Target: GerMN domain-containing protein

Target sequence: MRRLTVWCLVALTALAGCGVPEQTAPEPLAVEAPEPAPATEPTVDDGAVRLWFVRGRQLEAVSRPVGPADVHATLDLLAAGLTPDEVAAGLRTALAPQTLRHTGPTPDDPVVTLAVTREFTGLVGANQQLAVAQIVWTVTEFPGVEEVRFSVDGRPLEVPTDDGLTDQPVDRDDYGSVAPR

Starting minibinder sequence: GIPPMARFLQGLTEKHIREFILWSADMGNEISVKSYLKYLPPSVDPKFAADLRAEAYRRLEEQRKKLLERLRQ

Predicted starting complex, target first:
């Protein structure tokens, strides 16, 4: 079966943004989904992905529902950032607002290549390490992703690890210093 | 409208906006600080926004000084 992922639905209502006067509580559900438009085709998917954000200087996971769980959709959620309630609870992100592009993995190459902007290379110290760790821990939630490498302008980018800078693929073991408690 | 990457700010109190942006400044994340200050909710008090901007850039400068000192070592 699968899914009614297929095309459909429904009818899903125009909850979002609604035609009513804007200040009423018509946006009560922004927290539950990263601002879903009223889905005309409800996708019933019990899947959730774990997104890794930061509390203090350590990673902390948030589970978010996602339609088809894939790396692209998950990176979009990570880049979209936190909800107001999550920020109020003390969660942070070291990522700058940006779109995260990727290639891979493939069955024969379980490495995601993350393309970042030139501005990413200007991050310093603990911020860059946390930003890299957020990405690495998030995409390696996927069984087909074992490692991540970074690029800028199509060229390998050195990123920090607990053992220094590397332009080689990295994994969760490279970020034990910021690993969740 | 508000870019998607800054939309969450619209649901925060001034207290939480300040805490979030200053955390980013303490991390030396100038890119994020500049972006979030650009897209503060229009409803915030202008004095709050001005004070927050000044403090955020002060903290960013402190982080830049620390980086430069580390590079000399």
């Amino acid at each position: 079966m699968r899914r009614l992922t297929v095309w459909c639905l429904v009818a899903l209502t125009a909850l979002a943004g609604c035609g009513v006067p804007e200040q009423t509580a018509p946006e009560p559900l922004a927290v539950e989904a990263p601002e879903p438009a009223p889905a005309t085709e409800p996708t019933v998917d019990d899947g959730a992905v774990r997104l890794w954000f930061v509390r203090g200087r350590q990673l902390e996971a948030v589970s978010r529902p996602v339609g088809p769980a894939d790396v692209h959709a998950t990176l979009d959620l990570l880049a979209a950032g936190l909800t107001p309630d999550e920020v109020a609870a003390g969660l942070r992100t070291a990522l700058a607002p940006q779109t995260l592009r990727h290639t891979g993995p493939t069955p024969d190459d379980p490495v995601v290549t993350l393309a970042v902007t030139r501005e990413f290379t200007g991050l310093v110290g603990a911020n860059q390490q946390l930003a890299v760790a957020q990405i690495v821990w998030t995409v390696t939630e996927f069984p087909g992703v074992e490692e991540v490498r970074f690029s800028v302008d199509g060229r390998p980018l050195e990123v920090p690890t607990d053992d220094g800078l590397t332009d080689q693929p990295v994994d969760r073991d490279d970020y034990g210093s910021v690993a969740p408690r | 409208g508000i870019p998607p990457m800054a939309r969450f700010l619209q649901g925060l109190t001034e207290k939480h906006i300040r805490e979030f942006i200053l955390w980013s400044a303490d991390m030396g994340n100038e890119i994020s600080v500049k972006s979030y200050l650009k897209y503060l909710p229009p409803s915030v008090d202008p004095k709050f926004a001005a004070d927050l901007r000044a403090e955020a850039y002060r903290r960013l400068e402190e982080q830049r000084k620390k980086l430069l000192e580390r590079l000399r070592q």

All structures and binding effects described here are predicted by computation, not measured at the bench.

## Round 1: position 32

Ser32→Ala, in the binder's third helix, is expected to make little difference. Serine only grazes target Leu95, Ala96 and Pro97, while alanine settles against Ala96. Binder Asn29 loses its hydrogen bond to target Asn127, which may offset the closer fit. The starting design remains the parent sequence.

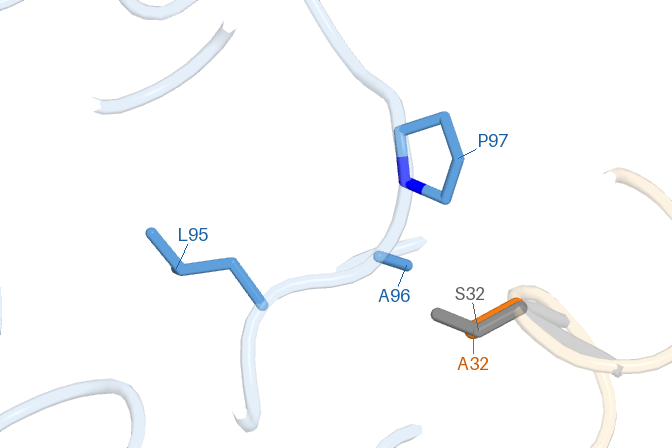
Ser32→Ala beside target Leu95, Ala96 and Pro97, with the old side chain gray, the new one orange and target residues blue. Throughout, dashed lines are the polar contacts of just the one model drawn; only those that persist from model to model count as bonds in the text.

## Round 2: positions 16, 20 and 32

Together, His16→Asp, Phe20→Tyr and Ser32→Ala are expected to hurt. In helix 2, binder position 16 still meets target Ala88 and position 20 still meets Val87 and Arg92, while Ala32 again rests on target Ala96. These contacts do not explain the decline, and none of the mutations is kept.

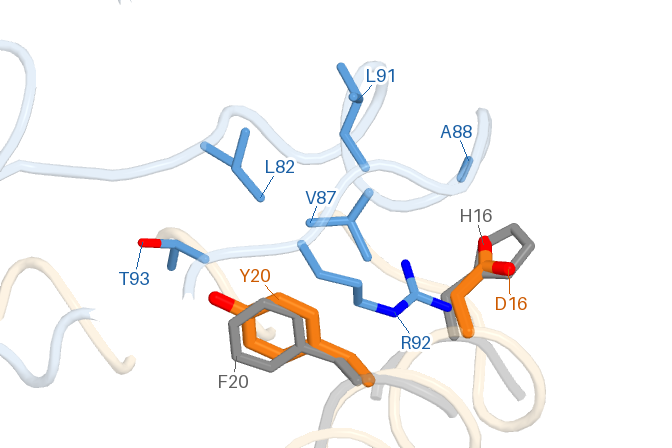
Phe20→Tyr and His16→Asp near target Val87, Ala88, Arg92 and Thr93.

## Round 3: position 23

Trp23→Glu, in helix 2, is expected to hurt badly. Tryptophan spreads across target Val54, Arg92, Thr93 and Ala94, whereas glutamate offers only a salt bridge to Arg92. Binder Met27 also lets go of target Arg57 and Ala126. A charge pair apparently cannot replace the broad indole ring, so Trp23 stays.

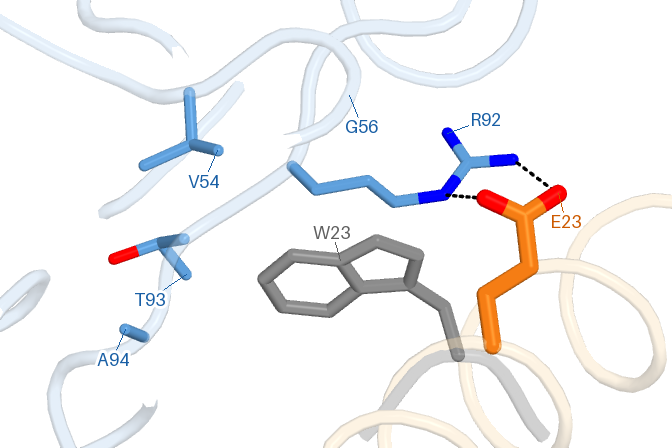
Trp23→Glu among target Val54, Arg92, Thr93 and Ala94.

## Round 4: positions 7, 27 and 36

The combination of Arg7→Leu, Met27→His and Tyr36→Phe is expected to hurt severely. In the parent sequence, Arg7 has no lasting contact, Tyr36 skims target Thr93 and Leu95, and Met27 lies against target Arg57, Ala126 and Asn127. The variant cannot be placed reliably on the target and is dropped. Losing the flexible methionine from helix 2 is a plausible cause, but that mutation is not isolated.

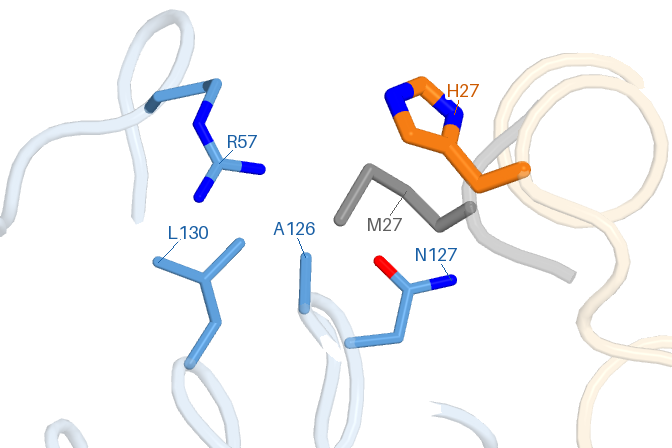
Met27→His with target Arg57, Ala126, Asn127 and Leu130.

## Round 5: position 19

Glu19→Arg, a charge reversal in helix 2, is expected to hurt a great deal. Glutamate sits just within reach of target Arg92, and with arginine no dependable bound structure emerges. Repulsion between positive charges could be responsible, though there are no new contacts to confirm it. Glu19 is retained.

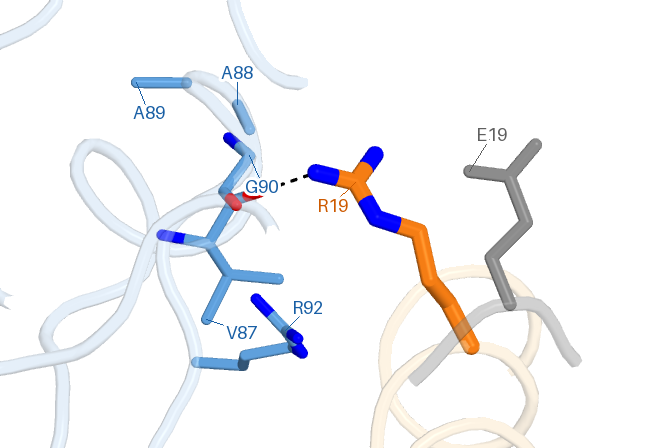
Glu19→Arg near target Val87, Ala88 and Arg92.

## Round 6: position 1

At the binder's N-terminus, Gly1→Gln is expected to neither help nor hurt. Neither residue holds a contact with the target. Binder Met5 picks up target Leu95 and Ala96 without evident benefit, and the parent sequence stands.

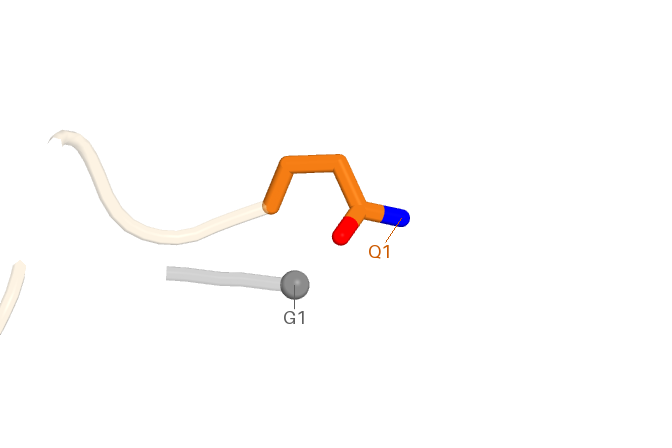
Gly1→Gln with the old binder overlaid on the new pose and no target residue near enough to draw.

## Round 7: positions 5, 20 and 36

Met5→Phe, Phe20→Tyr and Tyr36→Leu are jointly expected to help. In helix 1, Met5 touches target Pro97 and Gln98; phenylalanine keeps Pro97, and neighbouring binder Pro4 gains target Ala80. Tyr20 preserves the ring's contacts with target Val87 and Arg92 and adds a hydrogen bond to the Thr93 backbone. Leu36 gives up tyrosine's faint contact with target Thr93 and Leu95.

An aromatic ring against proline and the added hydroxyl could both contribute, but neither can be credited alone. All three mutations enter the parent sequence.

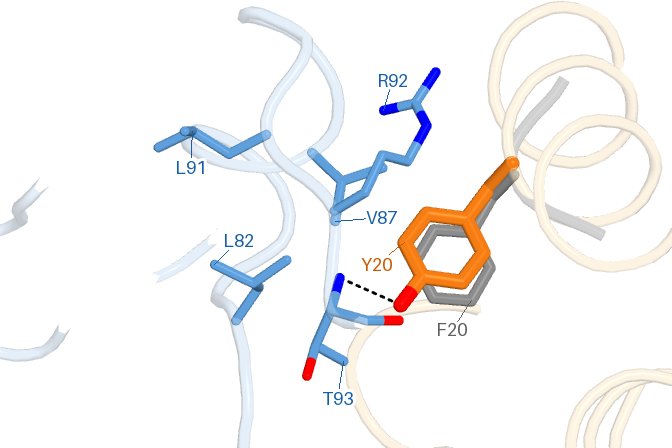
Phe20→Tyr beside target Val87, Arg92 and Thr93.

## Round 8: position 19

Glu19→Asp is expected to leave binding much as it is. Both acids only brush target Arg92. Set beside round 5, this suggests that charge matters more here than side-chain length. The mutation is not carried forward.

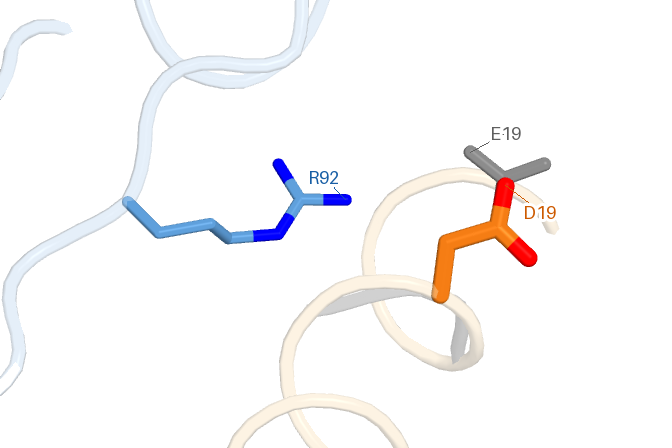
Glu19→Asp next to target Arg92.

## Round 9: position 5

The mutation Phe5→Gln is expected to hurt. Glutamine still reaches target Pro97, but binder Pro4 leaves target Ala80, and binder Ser32 loses the hydrogen bond it makes to the target's Leu95 backbone in the parent sequence. A new bond from binder Trp23 to the backbone of target Gly56 does not appear to compensate. Phe5 may help seat the surrounding residues, and it stays.

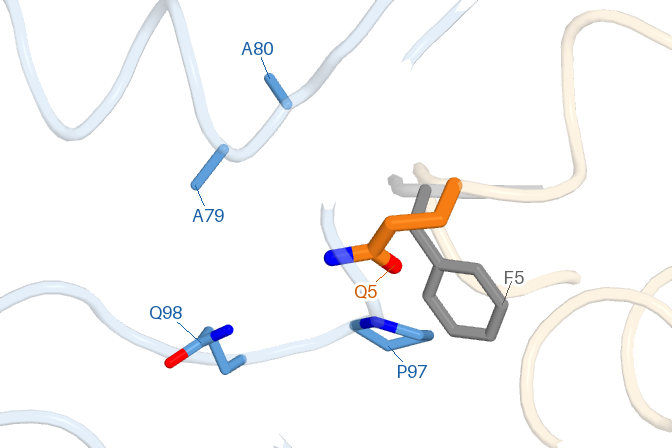
Phe5→Gln with target Ala79, Ala80, Pro97 and Gln98.

## Round 10: positions 5, 19 and 32

Made at once, Phe5→Arg, Glu19→Tyr and Ser32→Gly are expected to hurt heavily. They remove the ring on target Pro97, the acid near target Arg92 and the serine that bonds to target Leu95. Glycine may also loosen helix 3. The modelled complex is too uncertain to show new contacts or apportion the loss, and the set is discarded.

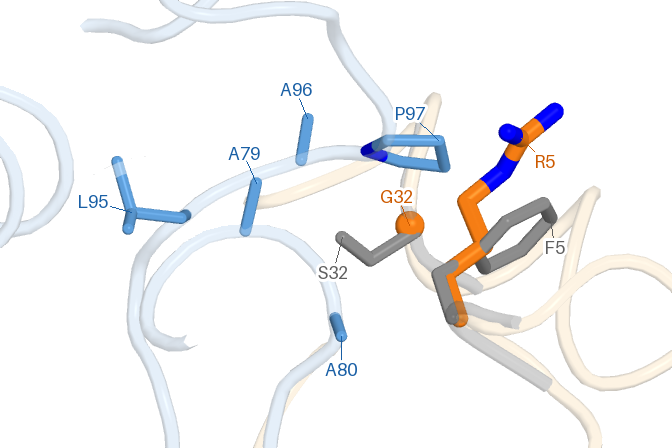
Phe5→Arg and Ser32→Gly overlaid on the earlier design's pose, near target Ala80, Leu95 and Pro97.

## Round 11: position 12

Leu12→Arg, in the loop after the binder's first helix, is expected to hurt sharply. Leucine nestles against target Pro84 and Val87, while the arginine variant finds no trustworthy binding arrangement. This nonpolar patch probably accommodates a long, charged side chain poorly. Leu12 remains.

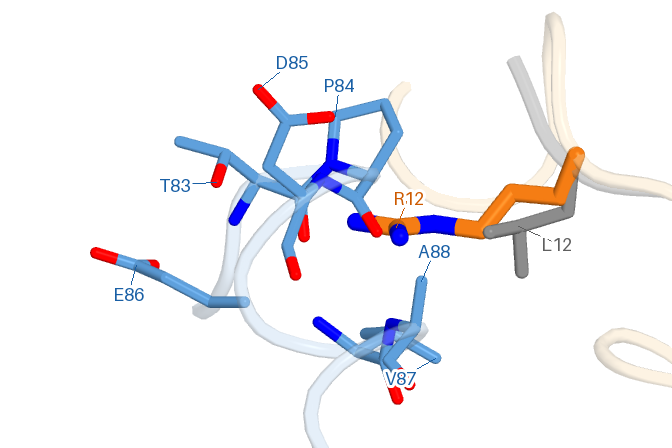
Leu12→Arg overlaid on the earlier design's pose, by target Pro84, Val87 and Ala88.

## Round 12: position 5

Phe5→Leu is expected to hurt greatly. Unlike phenylalanine, leucine has no steady hold on target Pro97. Binder Pro4 and Met27 lose target Ala80 and Ala126 respectively, and Tyr20 loses its bond to target Thr93, although Trp23 gains one to the target's Gly56 backbone. Since polar glutamine does less harm, reach and shape seem to count for more than hydrophobicity alone. The parent sequence keeps Phe5.

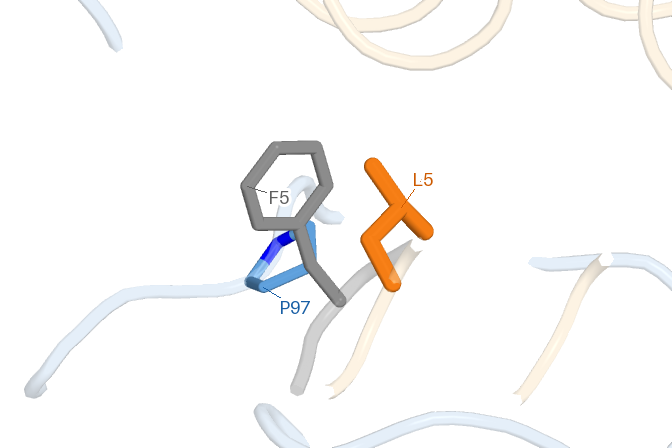
Phe5→Leu and target Pro97, with the old binder overlaid on the new pose.

## Round 13: positions 5, 8 and 20

Phe5→Met, Phe8→Met and Tyr20→Leu are expected to be roughly neutral as a group. Met5 holds on to target Pro97. Further along helix 1, Phe8 covers target Thr83, Pro84 and Val87, whereas Met8 meets Leu82 and Val87. Leu20 retains target Val87 and Arg92 without the bond to Thr93. Nonaromatic side chains can apparently serve if they maintain the packing, though individual gains and losses might cancel. The parent sequence is unchanged.

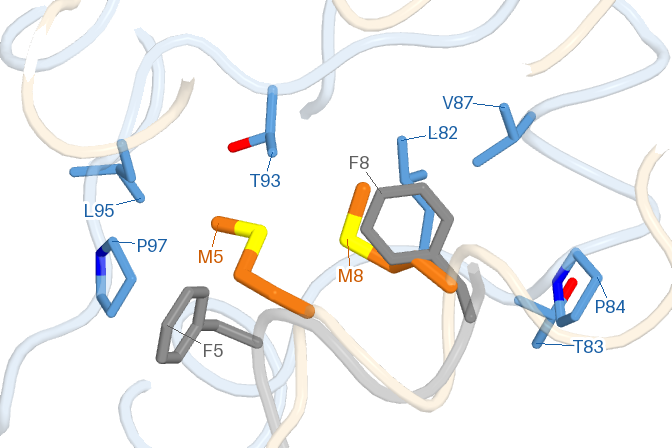
Phe8→Met and Phe5→Met among target Leu82, Pro84, Val87 and Pro97.

## Round 14: position 35

In helix 3, Ser35→Phe is expected to help. Serine hardly reaches target Pro97, but phenylalanine rests against it. Binder Phe5 also gains target Thr93 and Leu95, while Met27 loses target Ala126. Aromatic faces pair well with proline rings, and fuller nonpolar coverage around Pro97 likely outweighs that loss. Phe35 joins the parent sequence.

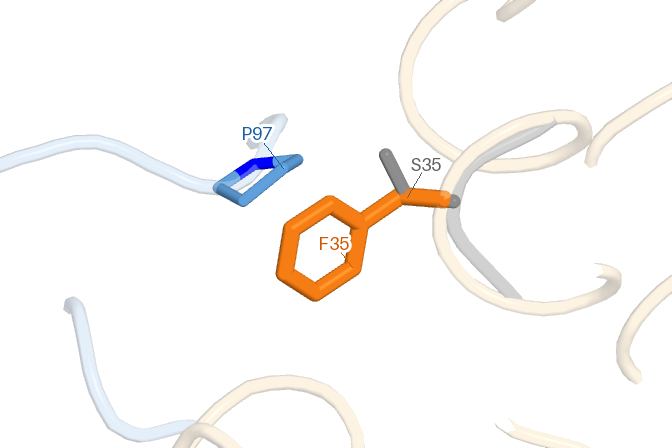
Ser35→Phe beside target Pro97.

## Round 15: positions 8, 12 and 27

Phe8→Tyr, Leu12→Ile and Met27→Asn, taken together, are expected to hurt badly. Tyr8 keeps the phenylalanine's partners and adds target Leu82, and Ile12 still lies on target Pro84 and Val87. The shorter, polar Asn27 retains target Asn127 but not Arg57, and binder Tyr20 loses its bond to target Thr93. The reduced reach at position 27 may matter, but no single mutation can be blamed. None is adopted.

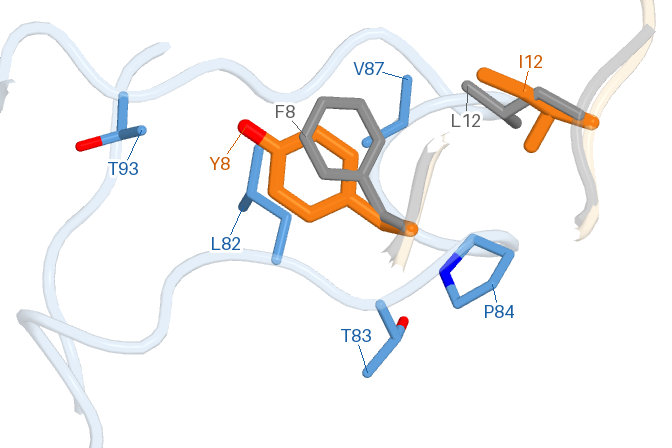
Phe8→Tyr and Leu12→Ile near target Leu82, Pro84 and Val87, with the old binder overlaid on the new pose.

## Round 16: position 26

Asp26→Glu, in helix 2, is expected to have no appreciable effect. Aspartate makes glancing contact with target Arg57, and glutamate makes none that persists. That pairing seems to contribute little, and Asp26 is left in place.

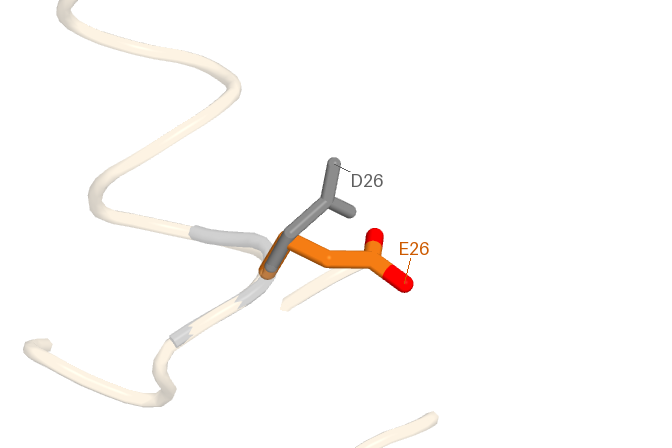
Asp26→Glu, with no target residue close enough to show.

## Round 17: positions 8, 12 and 35

The set Phe8→Tyr, Leu12→Glu and Phe35→Tyr is expected to hurt severely. Tyr35 stays on target Pro97. Tyr8 keeps target Val87 but trades Thr83 and Pro84 for Gly81, Leu82 and Thr93. Glu12 merely skirts target Pro84, Val87 and Ala88, losing leucine's close fit. Binder Pro4, Phe5 and Trp23 lose target Ala80, Thr93 and Ala94 respectively.

Charge at position 12 is a reasonable suspect given round 11, although Tyr8 also features in the setback of round 15. The parent sequence carries on unaltered.

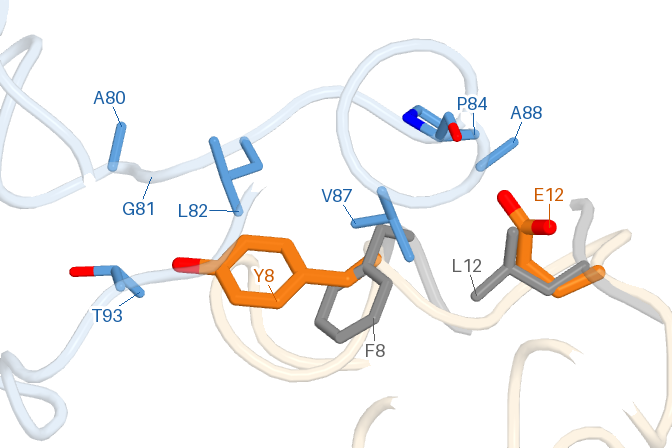
Phe8→Tyr and Leu12→Glu near target Leu82, Pro84, Val87 and Thr93, with the old binder overlaid on the new pose.

## Round 18: position 23

Trp23→Glu, now made in the updated parent sequence, is expected to hurt. As in round 3, a salt bridge to target Arg92 replaces the ring's coverage of Val54, Arg92, Thr93 and Ala94. Binder Tyr20 loses its bond to target Thr93, and Met27 separates from target Arg57 and Asn127. The penalty is smaller this time, but tryptophan again appears to support its neighbours in helix 2, and it is retained.

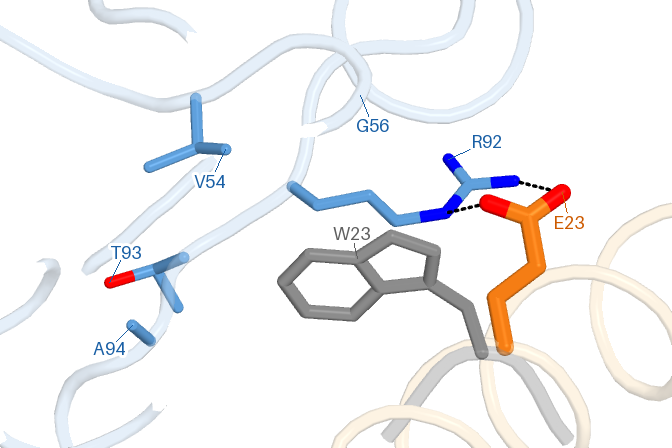
Trp23→Glu with target Val54, Gly56, Arg92, Thr93 and Ala94.

## The resulting design

The best design is the one from round 14, carrying Met5→Phe, Phe20→Tyr, Ser35→Phe and Tyr36→Leu. Relative to the start, these mutations together are expected to help greatly, and the interface is modelled with confidence.

Final sequence: GIPPFARFLQGLTEKHIREYILWSADMGNEISVKFLLKYLPPSVDPKFAADLRAEAYRRLEEQRKKLLERLRQ

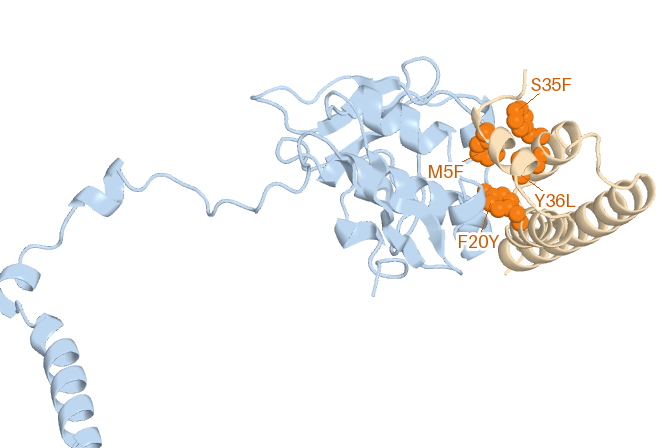
The whole final complex, with the target pale blue, the binder pale orange and side chains that differ from the start as orange spheres.

## What the target wants

The predictions favor broad nonpolar coverage of two target regions. Around target Pro97, they favor phenylalanine at binder positions 5 and 35. On the target helix bearing Pro84 and Val87, they favor hydrophobic side chains such as binder Phe8 and Leu12. Binder position 23 calls for a large ring over target Val54 and Arg92 to Ala94, while Tyr20 spans target Val87 and Arg92. Methionines at 5 and 8 with leucine at 20 are tolerated as a set.

Binder Tyr20, Asn29 and Ser32 supply hydrogen bonds to the target backbone at Thr93, Ala94 and Leu95, although those from positions 20 and 32 are not shown to be essential. Binder Met27 is probably worth keeping, but is only ever replaced alongside other mutations. Binder Pro4, His16, Ile31 and Leu67 add packing whose individual value is untested.

The predictions argue against charge at binder position 12, arginine in place of the acid at 19, leucine or glutamine at 5, and trading the tryptophan at 23 for a salt bridge.